Biochemist: The target is phosphatidylglycerophosphatase and protein-tyrosine phosphatase 1 from Pancrustacea, an enzyme that removes phosphate groups, and the stretch shown may be only one domain of it. The binder is a 66-residue minibinder.
Target sequence: MAPTYTRERRKGRCFLQFKRKLKKTCKSKTMGRLFARVTFVPSLIFNIFMERVSSRRWFDRIDNRVILGALPFKSMTKQLVETERVRGVISMNEDYELKWLSNMKRDWENSGVKFLQLSTVDIFEAPCQEKLKKGVEFIQDFDKSDSDGLVYVHCKAGRTRSATLVACYLMAKYKLTPEAAVSHMQSVRSHIWLGPKQYEALHTYHNRLGER
Starting binder sequence: DDDDDSDDGAEEVVRMALRLLAIFYPEAFDVYVENRREAAATGTPESEARRELQRRGDRLYNAYFL

The two are predicted to dock like this:
Amino acid sequence: MAPTYTRERRKGRCFLQFKRKLKKTCKSKTMGRLFARVTFVPSLIFNIFMERVSSRRWFDRIDNRVILGALPFKSMTKQLVETERVRGVISMNEDYELKWLSNMKRDWENSGVKFLQLSTVDIFEAPCQEKLKKGVEFIQDFDKSDSDGLVYVHCKAGRTRSATLVACYLMAKYKLTPEAAVSHMQSVRSHIWLGPKQYEALHTYHNRLGER
Amino acid sequence: DDDDDSDDGAEEVVRMALRLLAIFYPEAFDVYVENRREAAATGTPESEARRELQRRGDRLYNAYFL
């Protein structure tokens, strides 16, 4: 079909391109952290809208153990625990992302859910290898304990920080390459997005699995 | 005690998100409106229209925030 955008739409596209360029020129760690904080609420609102009006799902089951998803609001706790049978949660969020809208450690534990926080700056950083190892081990402990419970792995949007961790889990469990792990997640949750830093972290993790 | 308030709050958040989308992200609002008009005009199944909206919305999200 022919494009539906007009010249007026091109003005909007130029503004979008400017916003994207501003993000790219924000190279300092401090500026990247500021950008992530300033855009947290706007991007969360966009995600809520998209979940309601499109095929975008808040969370998706990746395998028999792991659910990959966006920020679990406090109101979702009953659904996750009772309907989805979640018994473990890994959050890649920083504290400011959880404080008002989601559960923190004590809240999850009061609901009978084991909680691990692996705080990671949105987009501009990948989780460090130690955090990835801790996250994968947390999930593997559920397999070892013969638990029927699922592990909800999340960040803000369930697209990048948490997807990086889940990719490492898939590589370890199913002997997949980074590319195969990401392809599987995309087949289930099509809006997964990993940038160069996340792929670098996946390849490093994969190489370390080969050394074992 | 806040479950009923949370349900009312969730609907209000969706309405607020639509208003904010129209004000601060006019291109995203336009994509949504065009999707609904095209689906109605062509008789596109709702599931197919929602998948197309997701594709367009994901591109805008990436432009805005990634």
């Amino acid at each position: 079909m022919a494009p539906t955008y007009t010249r007026e739409r091109r003005k909007g596209r130029c503004f979008l391109q400017f916003k994207r360029k501003l993000k790219k020129t924000c190279k300092s760690k401090t500026m990247g952290r500021l950008f992530a904080r300033v855009t947290f609420v706007p991007s969360l609102i966009f995600n809520i809208f998209m979940e309601r009006v499109s095929s975008r799902r808040w969370f998706d089951r990746i395998d028999n153990r792991v659910i990959l998803g966006a920020l679990p609001f406090k109101s979702m706790t009953k659904q996750l625990v009772e309907t989805e049978r979640v018994r473990g949660v890994i959050s890649m969020n920083e504290d400011y992302e959880l404080k008002w809208l989601s559960n923190m450690k004590r809240d999850w534990e009061n609901s009978g859910v084991k909680f691990l926080q692996l705080s990671t700056v949105d987009i501009f950083e990948a989780p460090c290898q130690e955090k990835l190892k801790k996250g994968v081990e947390f999930i593997q402990d559920f397999d070892k304990s013969d638990s029927d419970g699922l592990v909800y792995v999340h960040c803000k949007a369930g697209r990048t920080r948490s997807a990086t961790l889940v990719a490492c889990y898939l590589m370890a469990k199913y002997k997949l390459t980074p590319e195969a792990a990401v392809s599987h997640m995309q087949s289930v949750r099509s809006h997964i997005w990993l940038g160069p830093k996340q792929y670098e972290a996946l390849h490093t993790y994969h190489n370390r699995l080969g050394e074992r | 005690d806040d479950d009923d308030d949370s349900d009312d709050g969730a609907e209000e958040v969706v309405r607020m998100a639509l208003r904010l989308l129209a004000i601060f992200y006019p291109e995203a609002f336009d994509v949504y409106v065009e999707n609904r008009r095209e689906a109605a005009a062509t008789g596109t199944p709702e599931s197919e229209a929602r998948r197309e909206l997701q594709r367009r919305g994901d591109r805008l999200y990436n432009a805005y925030f990634l």
What does the site look like?

Structural biologist: Mostly a helical surface. Target residues F35, T39, P42, I45, F46, F49, M50 and V53 offer a greasy strip, with S54, S55 and R56 at one end. Basic residues such as K19, K23 and R159 lie around it, along with I123, H191 and W193. In the starting model, binder helix 1 sets L18, L20 and L21 against I45, F46 and F49. Helix 3 brings R50 and Q54 to the serine end, Y61 and F65 to the middle, and L66 to I123 and W193. All of these structures, and every change in binding we discuss, come from computer predictions, not from experiments.

Biochemist: Start with Y25F, in the loop between binder helices 1 and 2. Y25 only grazes target P42. What does losing the hydroxyl do?

Structural biologist: The variant is superior by the score, so F25 is carried forward. The ring now rests against both P42 and F46. A likely reason is that a purely nonpolar ring suits this greasy patch better than one with a polar group. Nearby, binder E27 also reaches target G12, and D30 hydrogen-bonds to target Y5.

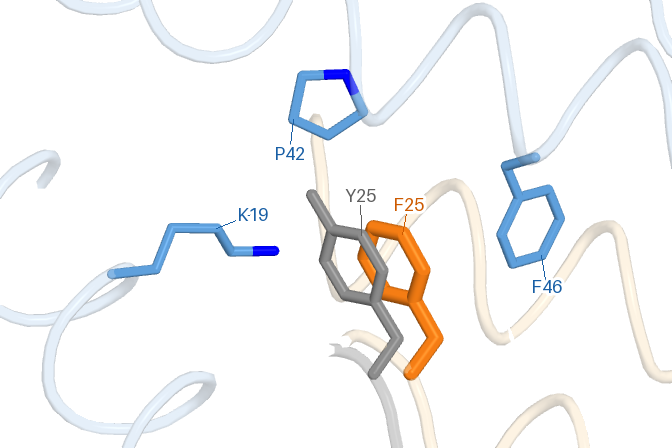
Close-up of Y25F, with the old side chain in gray, the new one in orange and target residues K19, P42 and F46 in blue. The close-ups each come from a single predicted structure, whose polar contacts are dashed; the discussion ignores those that don't recur across predictions.

Biochemist: Next, R50V/L60I, both on helix 3. The R50 side chain hydrogen-bonds to the target backbone at R52, V53 and S54, while L60 touches F46. How does the pair fare?

Structural biologist: It underperforms in silico by a wide margin, and the working design stays. The model can't place this variant reliably, so there are no new contacts to interpret. Valine can't make the side-chain hydrogen bonds that arginine makes, which may contribute, but the two mutations can't be separated.

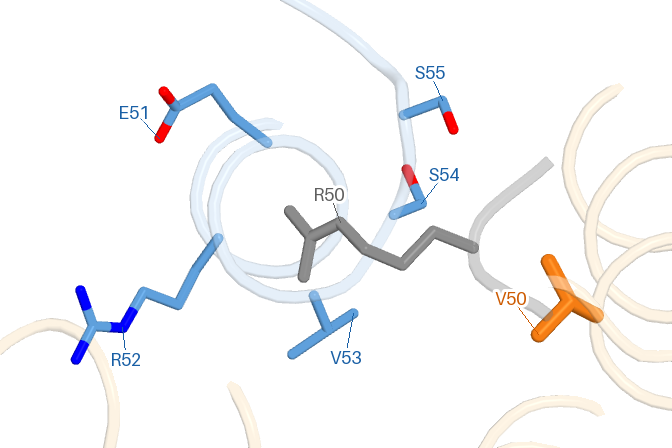
Close-up of R50V, with the variant laid onto the earlier design's pose, beside target residues E51, R52, V53, S54 and S55.

Biochemist: Then A10Q, near the start of helix 1, where the alanine has no steady contact with the target.

Structural biologist: The score is essentially unchanged, and the working design keeps A10. Q10 just reaches target R52. Such a marginal touch probably adds little.

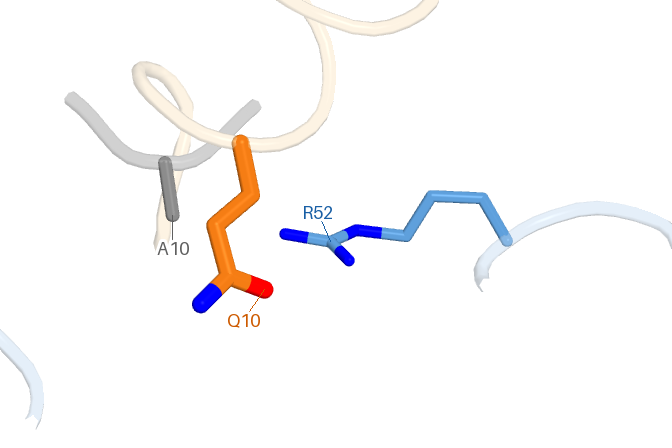
Close-up of A10Q beside target residue R52.

Biochemist: Y32V/L66D changes helix 2 and the C-terminal residue. Y32 covers F49 and V53; L66 sits against I123 and W193, and its backbone hydrogen-bonds to K23. What follows?

Structural biologist: A large predicted loss, so the variant is dropped. V32 keeps F49 but gives up V53. D66 keeps the backbone bond and gains a salt bridge with R159, yet leaves I123 and W193. Losing nonpolar contact at both positions may outweigh the new charge pair, though the model can't say which mutation costs more.

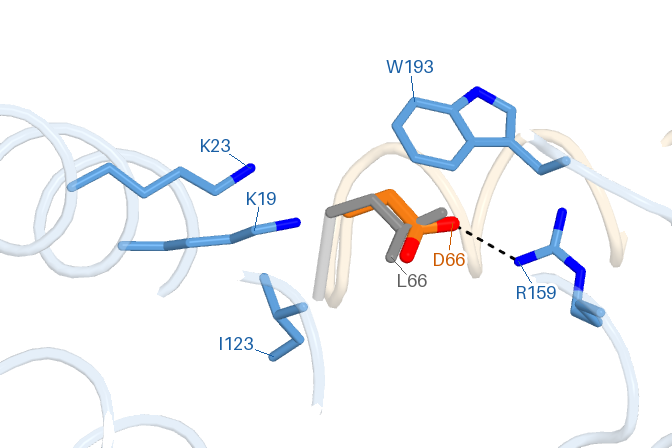
Close-up of L66D beside target residues K19, K23, I123, R159 and W193.

Biochemist: Now V13H/A28V/G57L, one mutation on each helix. V13 brushes I48, A28 meets F46, and G57 lightly touches F46 and M50.

Structural biologist: The modelled interface improves, and all three mutations join the working design. L57 makes fuller contact with F46 and M50, V28 adds F49 to F46, and H13 shifts its slight touch to R52. Larger nonpolar side chains at 28 and 57 plausibly help, but no variant isolates any of the three. The gain comes despite F25 losing P42 and D30 losing its contacts with Y5 and R9.

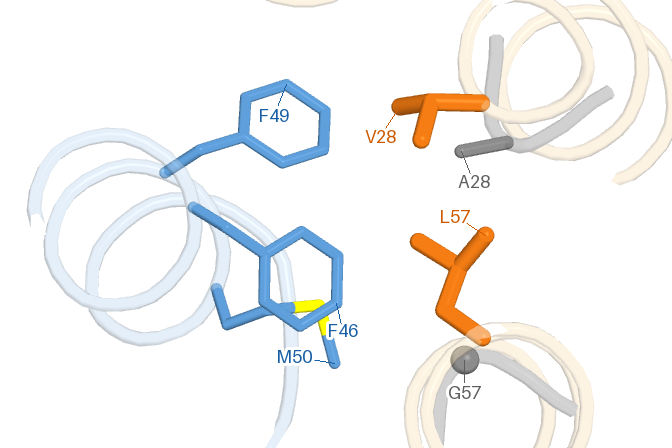
Close-up of G57L and A28V beside target residues F46, F49 and M50.

Biochemist: A17T/D58L next. On helix 1, A17 faces F49; on helix 3, D58 forms a salt bridge with target R56. What happens when that charge goes?

Structural biologist: The variant outperforms the working design in silico and replaces it. T17 stays on F49, while L58 gives up the salt bridge and lies against H191. Elsewhere, F25 regains P42, but Q54 loses a hydrogen bond to S190. Nonpolar contact at 58 may be worth more than the charge pair, though A17T changed alongside it.

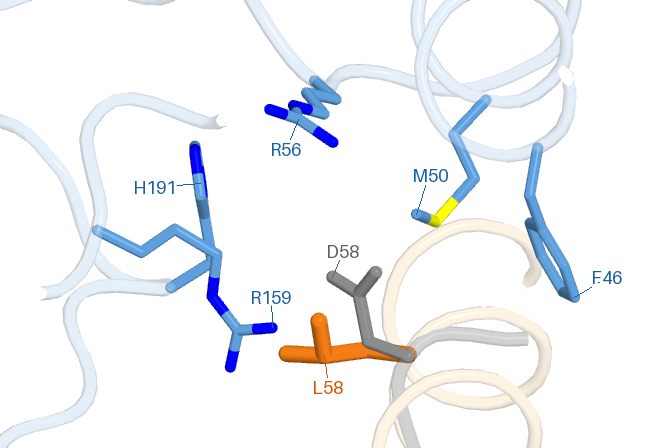
Close-up of D58L beside target residues F46, M50, R56, R159 and H191.

Biochemist: What about L60F/L66E? L60 lightly touches F46, and L66 is still against I123 and W193, with its backbone bonded to K19 and K23.

Structural biologist: It is far inferior by the score, so both leucines stay. With no dependable placement for the variant, its contacts can't be read. A charged glutamate is a poor match for the nonpolar surface L66 covers, which may matter, but the larger ring at 60 could be involved too.

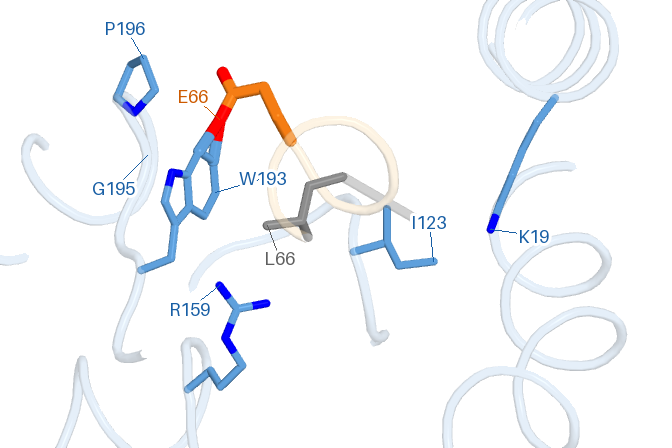
Close-up of L66E beside target residues K19, I123, R159, W193, G195 and P196.

Biochemist: M16D/T17I puts two neighbours on helix 1 together. M16 has no steady target contact, and T17 sits on F49.

Structural biologist: The variant is predicted to strengthen binding, and D16 and I17 are carried forward. D16 still makes no steady contact, and I17 remains on F49. The contact list therefore doesn't explain the gain. Isoleucine is less polar than threonine, which may suit F49, but the two mutations are not separated.

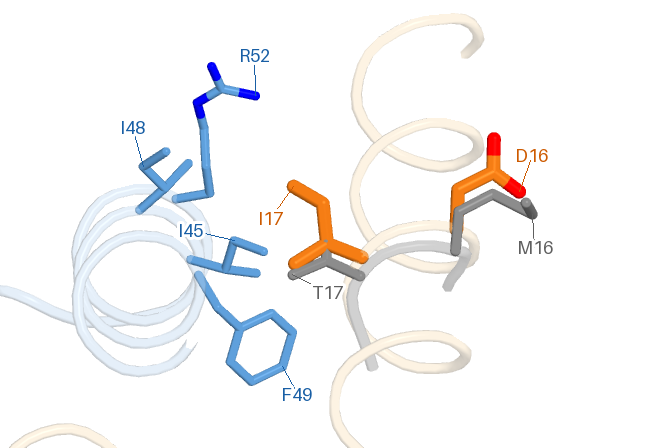
Close-up of T17I and M16D beside target residues I45, I48, F49 and R52.

Biochemist: Consider I23M/L58D/L66N. I23, late in helix 1, makes no steady contact; L58 lies on H191; L66 covers I123 and W193.

Structural biologist: The modelled interface deteriorates, and the working design stands. M23 still has no steady contact. D58 recovers the salt bridge with R56 and meets M50 but leaves H191. N66 keeps W193 while losing I123 and the backbone bond to K23. Reduced nonpolar contact at 58 and 66 is a plausible cause, with the shares unknown.

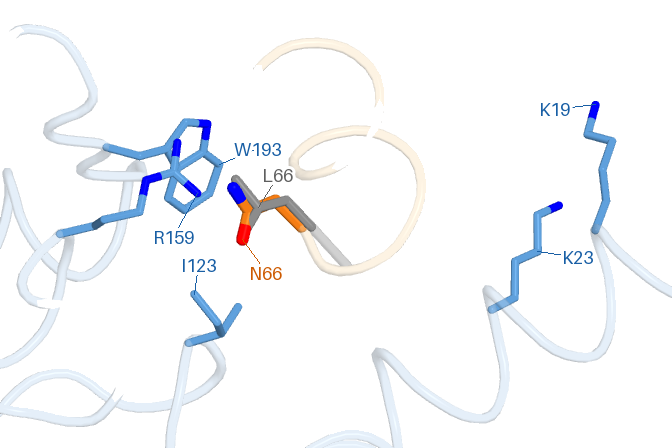
Close-up of L66N beside target residues K19, K23, I123, R159 and W193.

Biochemist: A10Q comes up again, now in a different background. Does the context matter?

Structural biologist: The score barely moves, so A10 is retained. Q10 again only skims R52. Some contacts around S55 rearrange, including a new hydrogen bond from Q54 and the loss of one from the R51 backbone, with no clear net effect. Position 10 probably lies too far out to matter much.

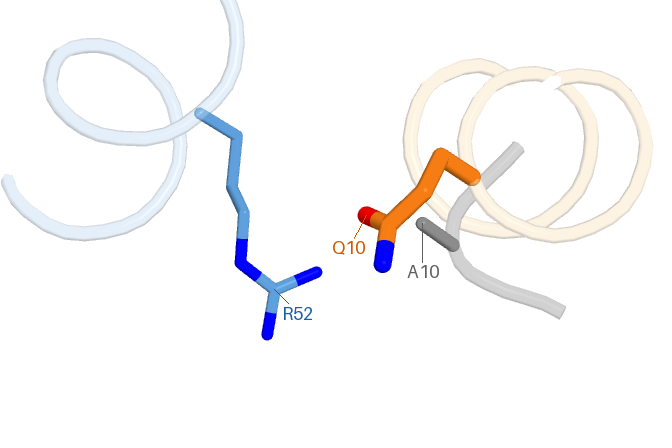
Close-up of A10Q in the later working design, beside target residue R52.

Biochemist: L20A/L21Q goes to the middle of helix 1. L20 meets I45, and L21 meets I45, F46 and F49.

Structural biologist: This is a steep predicted loss, and the mutations are discarded. The model finds no trustworthy pose. Shrinking one leucine and making the other polar removes nonpolar surface facing a greasy strip, a likely reason, although the pair can't be divided.

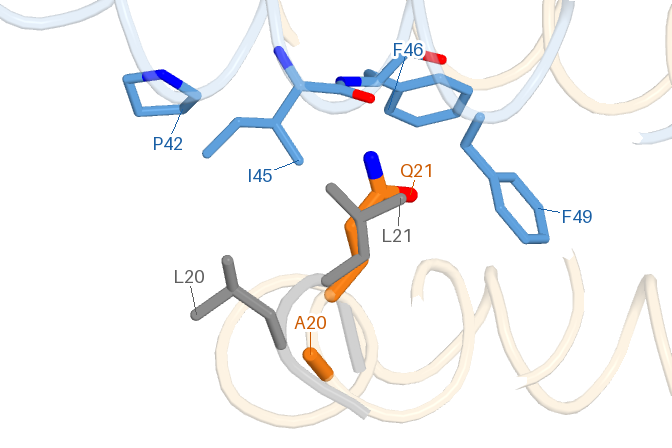
Close-up of L21Q and L20A, with the variant laid onto the earlier design's pose, beside target residues P42, I45, F46 and F49.

Biochemist: A10Q/I17T/L58D combines three positions we have met. What does the model make of them together?

Structural biologist: The variant is inferior by the score, so none is kept. Q10 grazes R52 and T17 still touches F49. D58 trades H191 for M50 and a salt bridge with R56, while Q54 gains a hydrogen bond to S190. A10Q alone was neutral, so the loss more likely comes from 17, 58 or both.

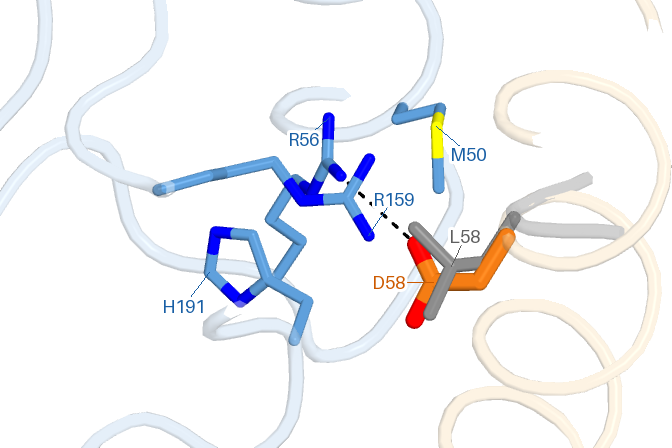
Close-up of L58D beside target residues M50, R56, R159 and H191.

Biochemist: Q54R/Y61R places two arginines on helix 3. The Q54 side chain hydrogen-bonds to the R56 backbone, and Y61 contacts S43, F46, N47 and M50.

Structural biologist: Binding is predicted to weaken severely, and the working design is unchanged. No pose is reliable enough to show where the arginines go. Adding positive charge near a target surface that is already basic may be unfavourable, but the pair leaves each contribution open.

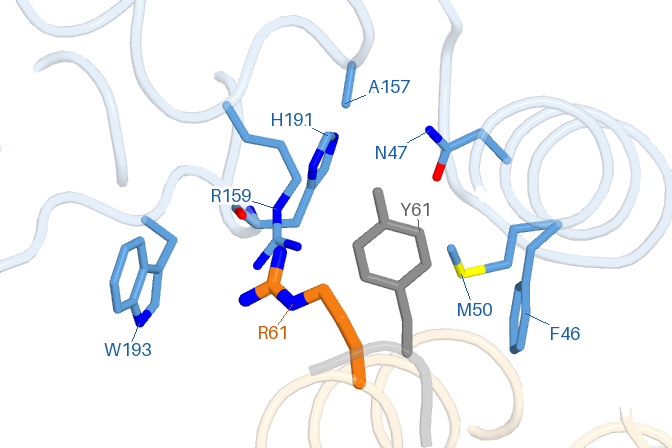
Close-up of Y61R, with the variant laid onto the earlier design's pose, beside target residues F46, N47, M50, A157, R159, H191 and W193.

Biochemist: L58D/L66N revisits two helix 3 and C-terminal positions, this time without I23M.

Structural biologist: It underperforms in silico, so both leucines remain. D58 again pairs with R56 and reaches M50, losing H191. N66 holds its backbone bond to K23 and its contact with W193 but loses I123, and F65 lets go of P42. Two nonpolar side chains have become polar or charged, which may explain the drop.

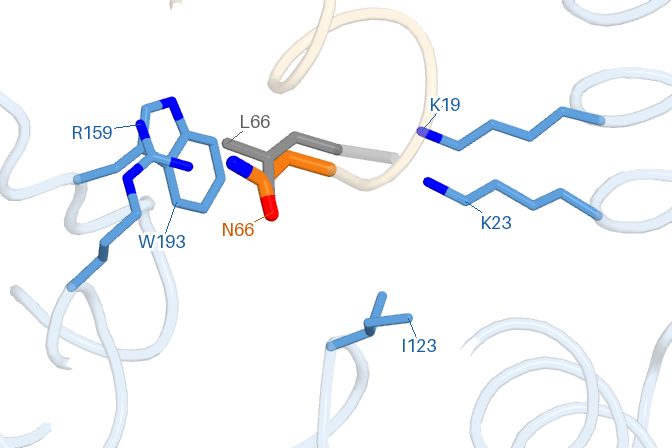
Close-up of L66N in the L58D/L66N variant, beside target residues K19, K23, I123, R159 and W193.

Biochemist: And D4P/L66N? D4 is at the start of helix 1, with no steady target contact.

Structural biologist: The predicted loss is large, and the variant is rejected. Its pose is too uncertain to read. N66 appeared in two earlier variants that kept a readable pose, so D4P may be contributing, perhaps because proline fits poorly within many helices. That remains a guess without D4P alone.

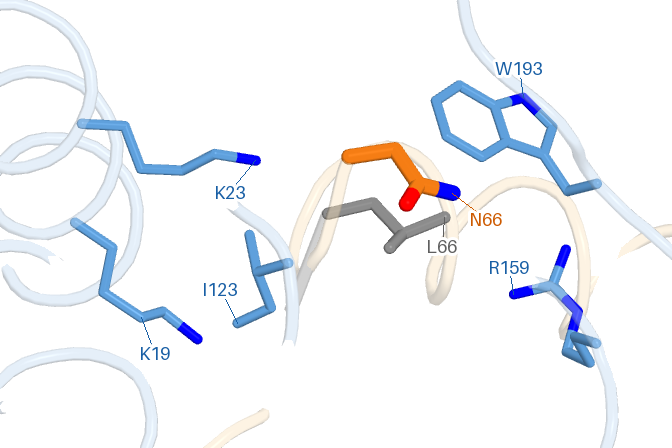
Close-up of L66N in the D4P/L66N variant, beside target residues K19, K23, I123, R159 and W193.

Biochemist: L58D by itself, then: leucine on H191 against aspartate near R56.

Structural biologist: The variant is inferior by the score, and L58 stays. D58 gains the R56 salt bridge and M50, and Q54 bonds to S190 but loses its contact with S55. With only one mutation, the cost belongs to position 58. The charge pair apparently doesn't repay the lost nonpolar contact with H191.

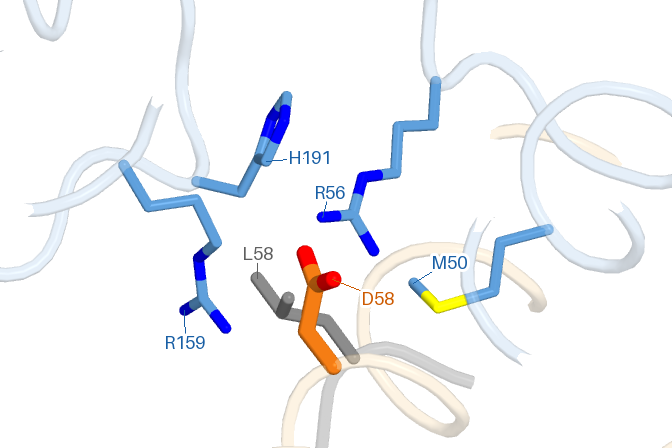
Close-up of L58D as a single mutation, beside target residues M50, R56, R159 and H191.

Biochemist: Which design leads overall, and how does it compare with the start?

Structural biologist: The one that took in M16D/T17I. It is predicted to be far better than the start, and it carries V13H, M16D, A17I, Y25F, A28V, G57L and D58L.
Final binder sequence: DDDDDSDDGAEEHVRDILRLLAIFFPEVFDVYVENRREAAATGTPESEARRELQRRLLRLYNAYFL

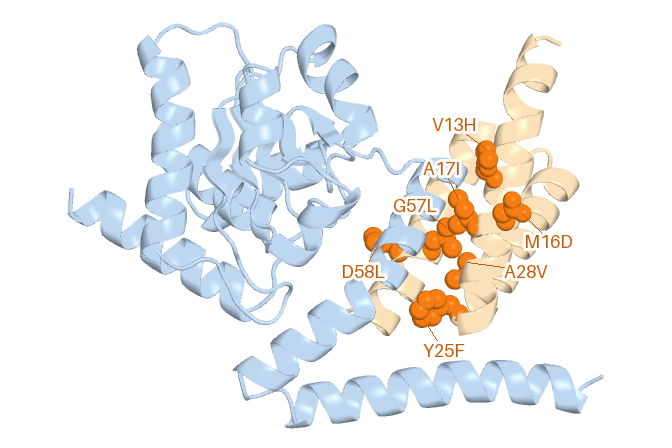
The whole final complex, with the target in pale blue, the binder in pale orange, and the side chains that differ from the start as orange spheres.

Biochemist: So what does this target want from a binder?

Structural biologist: The predictions favor a nonpolar face against I45, F46, F49 and M50: leucines at 18, 20, 21 and 57, isoleucine at 17, valine at 28, and aromatics at 25, 32, 61 and 65. Phenylalanine at 25 and leucine at 58 have the firmest support, since each was tested alone. At the serine end, they favor keeping R50 and Q54, whose side chains bond to the target backbone. N62 bonding to R159 and D30 pairing with R9 complete the polar edge, though neither was varied.

At 66, leucine looks best: aspartate, glutamate and asparagine all appeared in losing variants, but always with other mutations. Position 10 tolerates change without reward. What the predictions advise against is trading nonpolar contact for charge at 58, even with R56 nearby, and, less certainly, polar swaps at 21 or 66, arginines at 54 and 61, or proline at 4.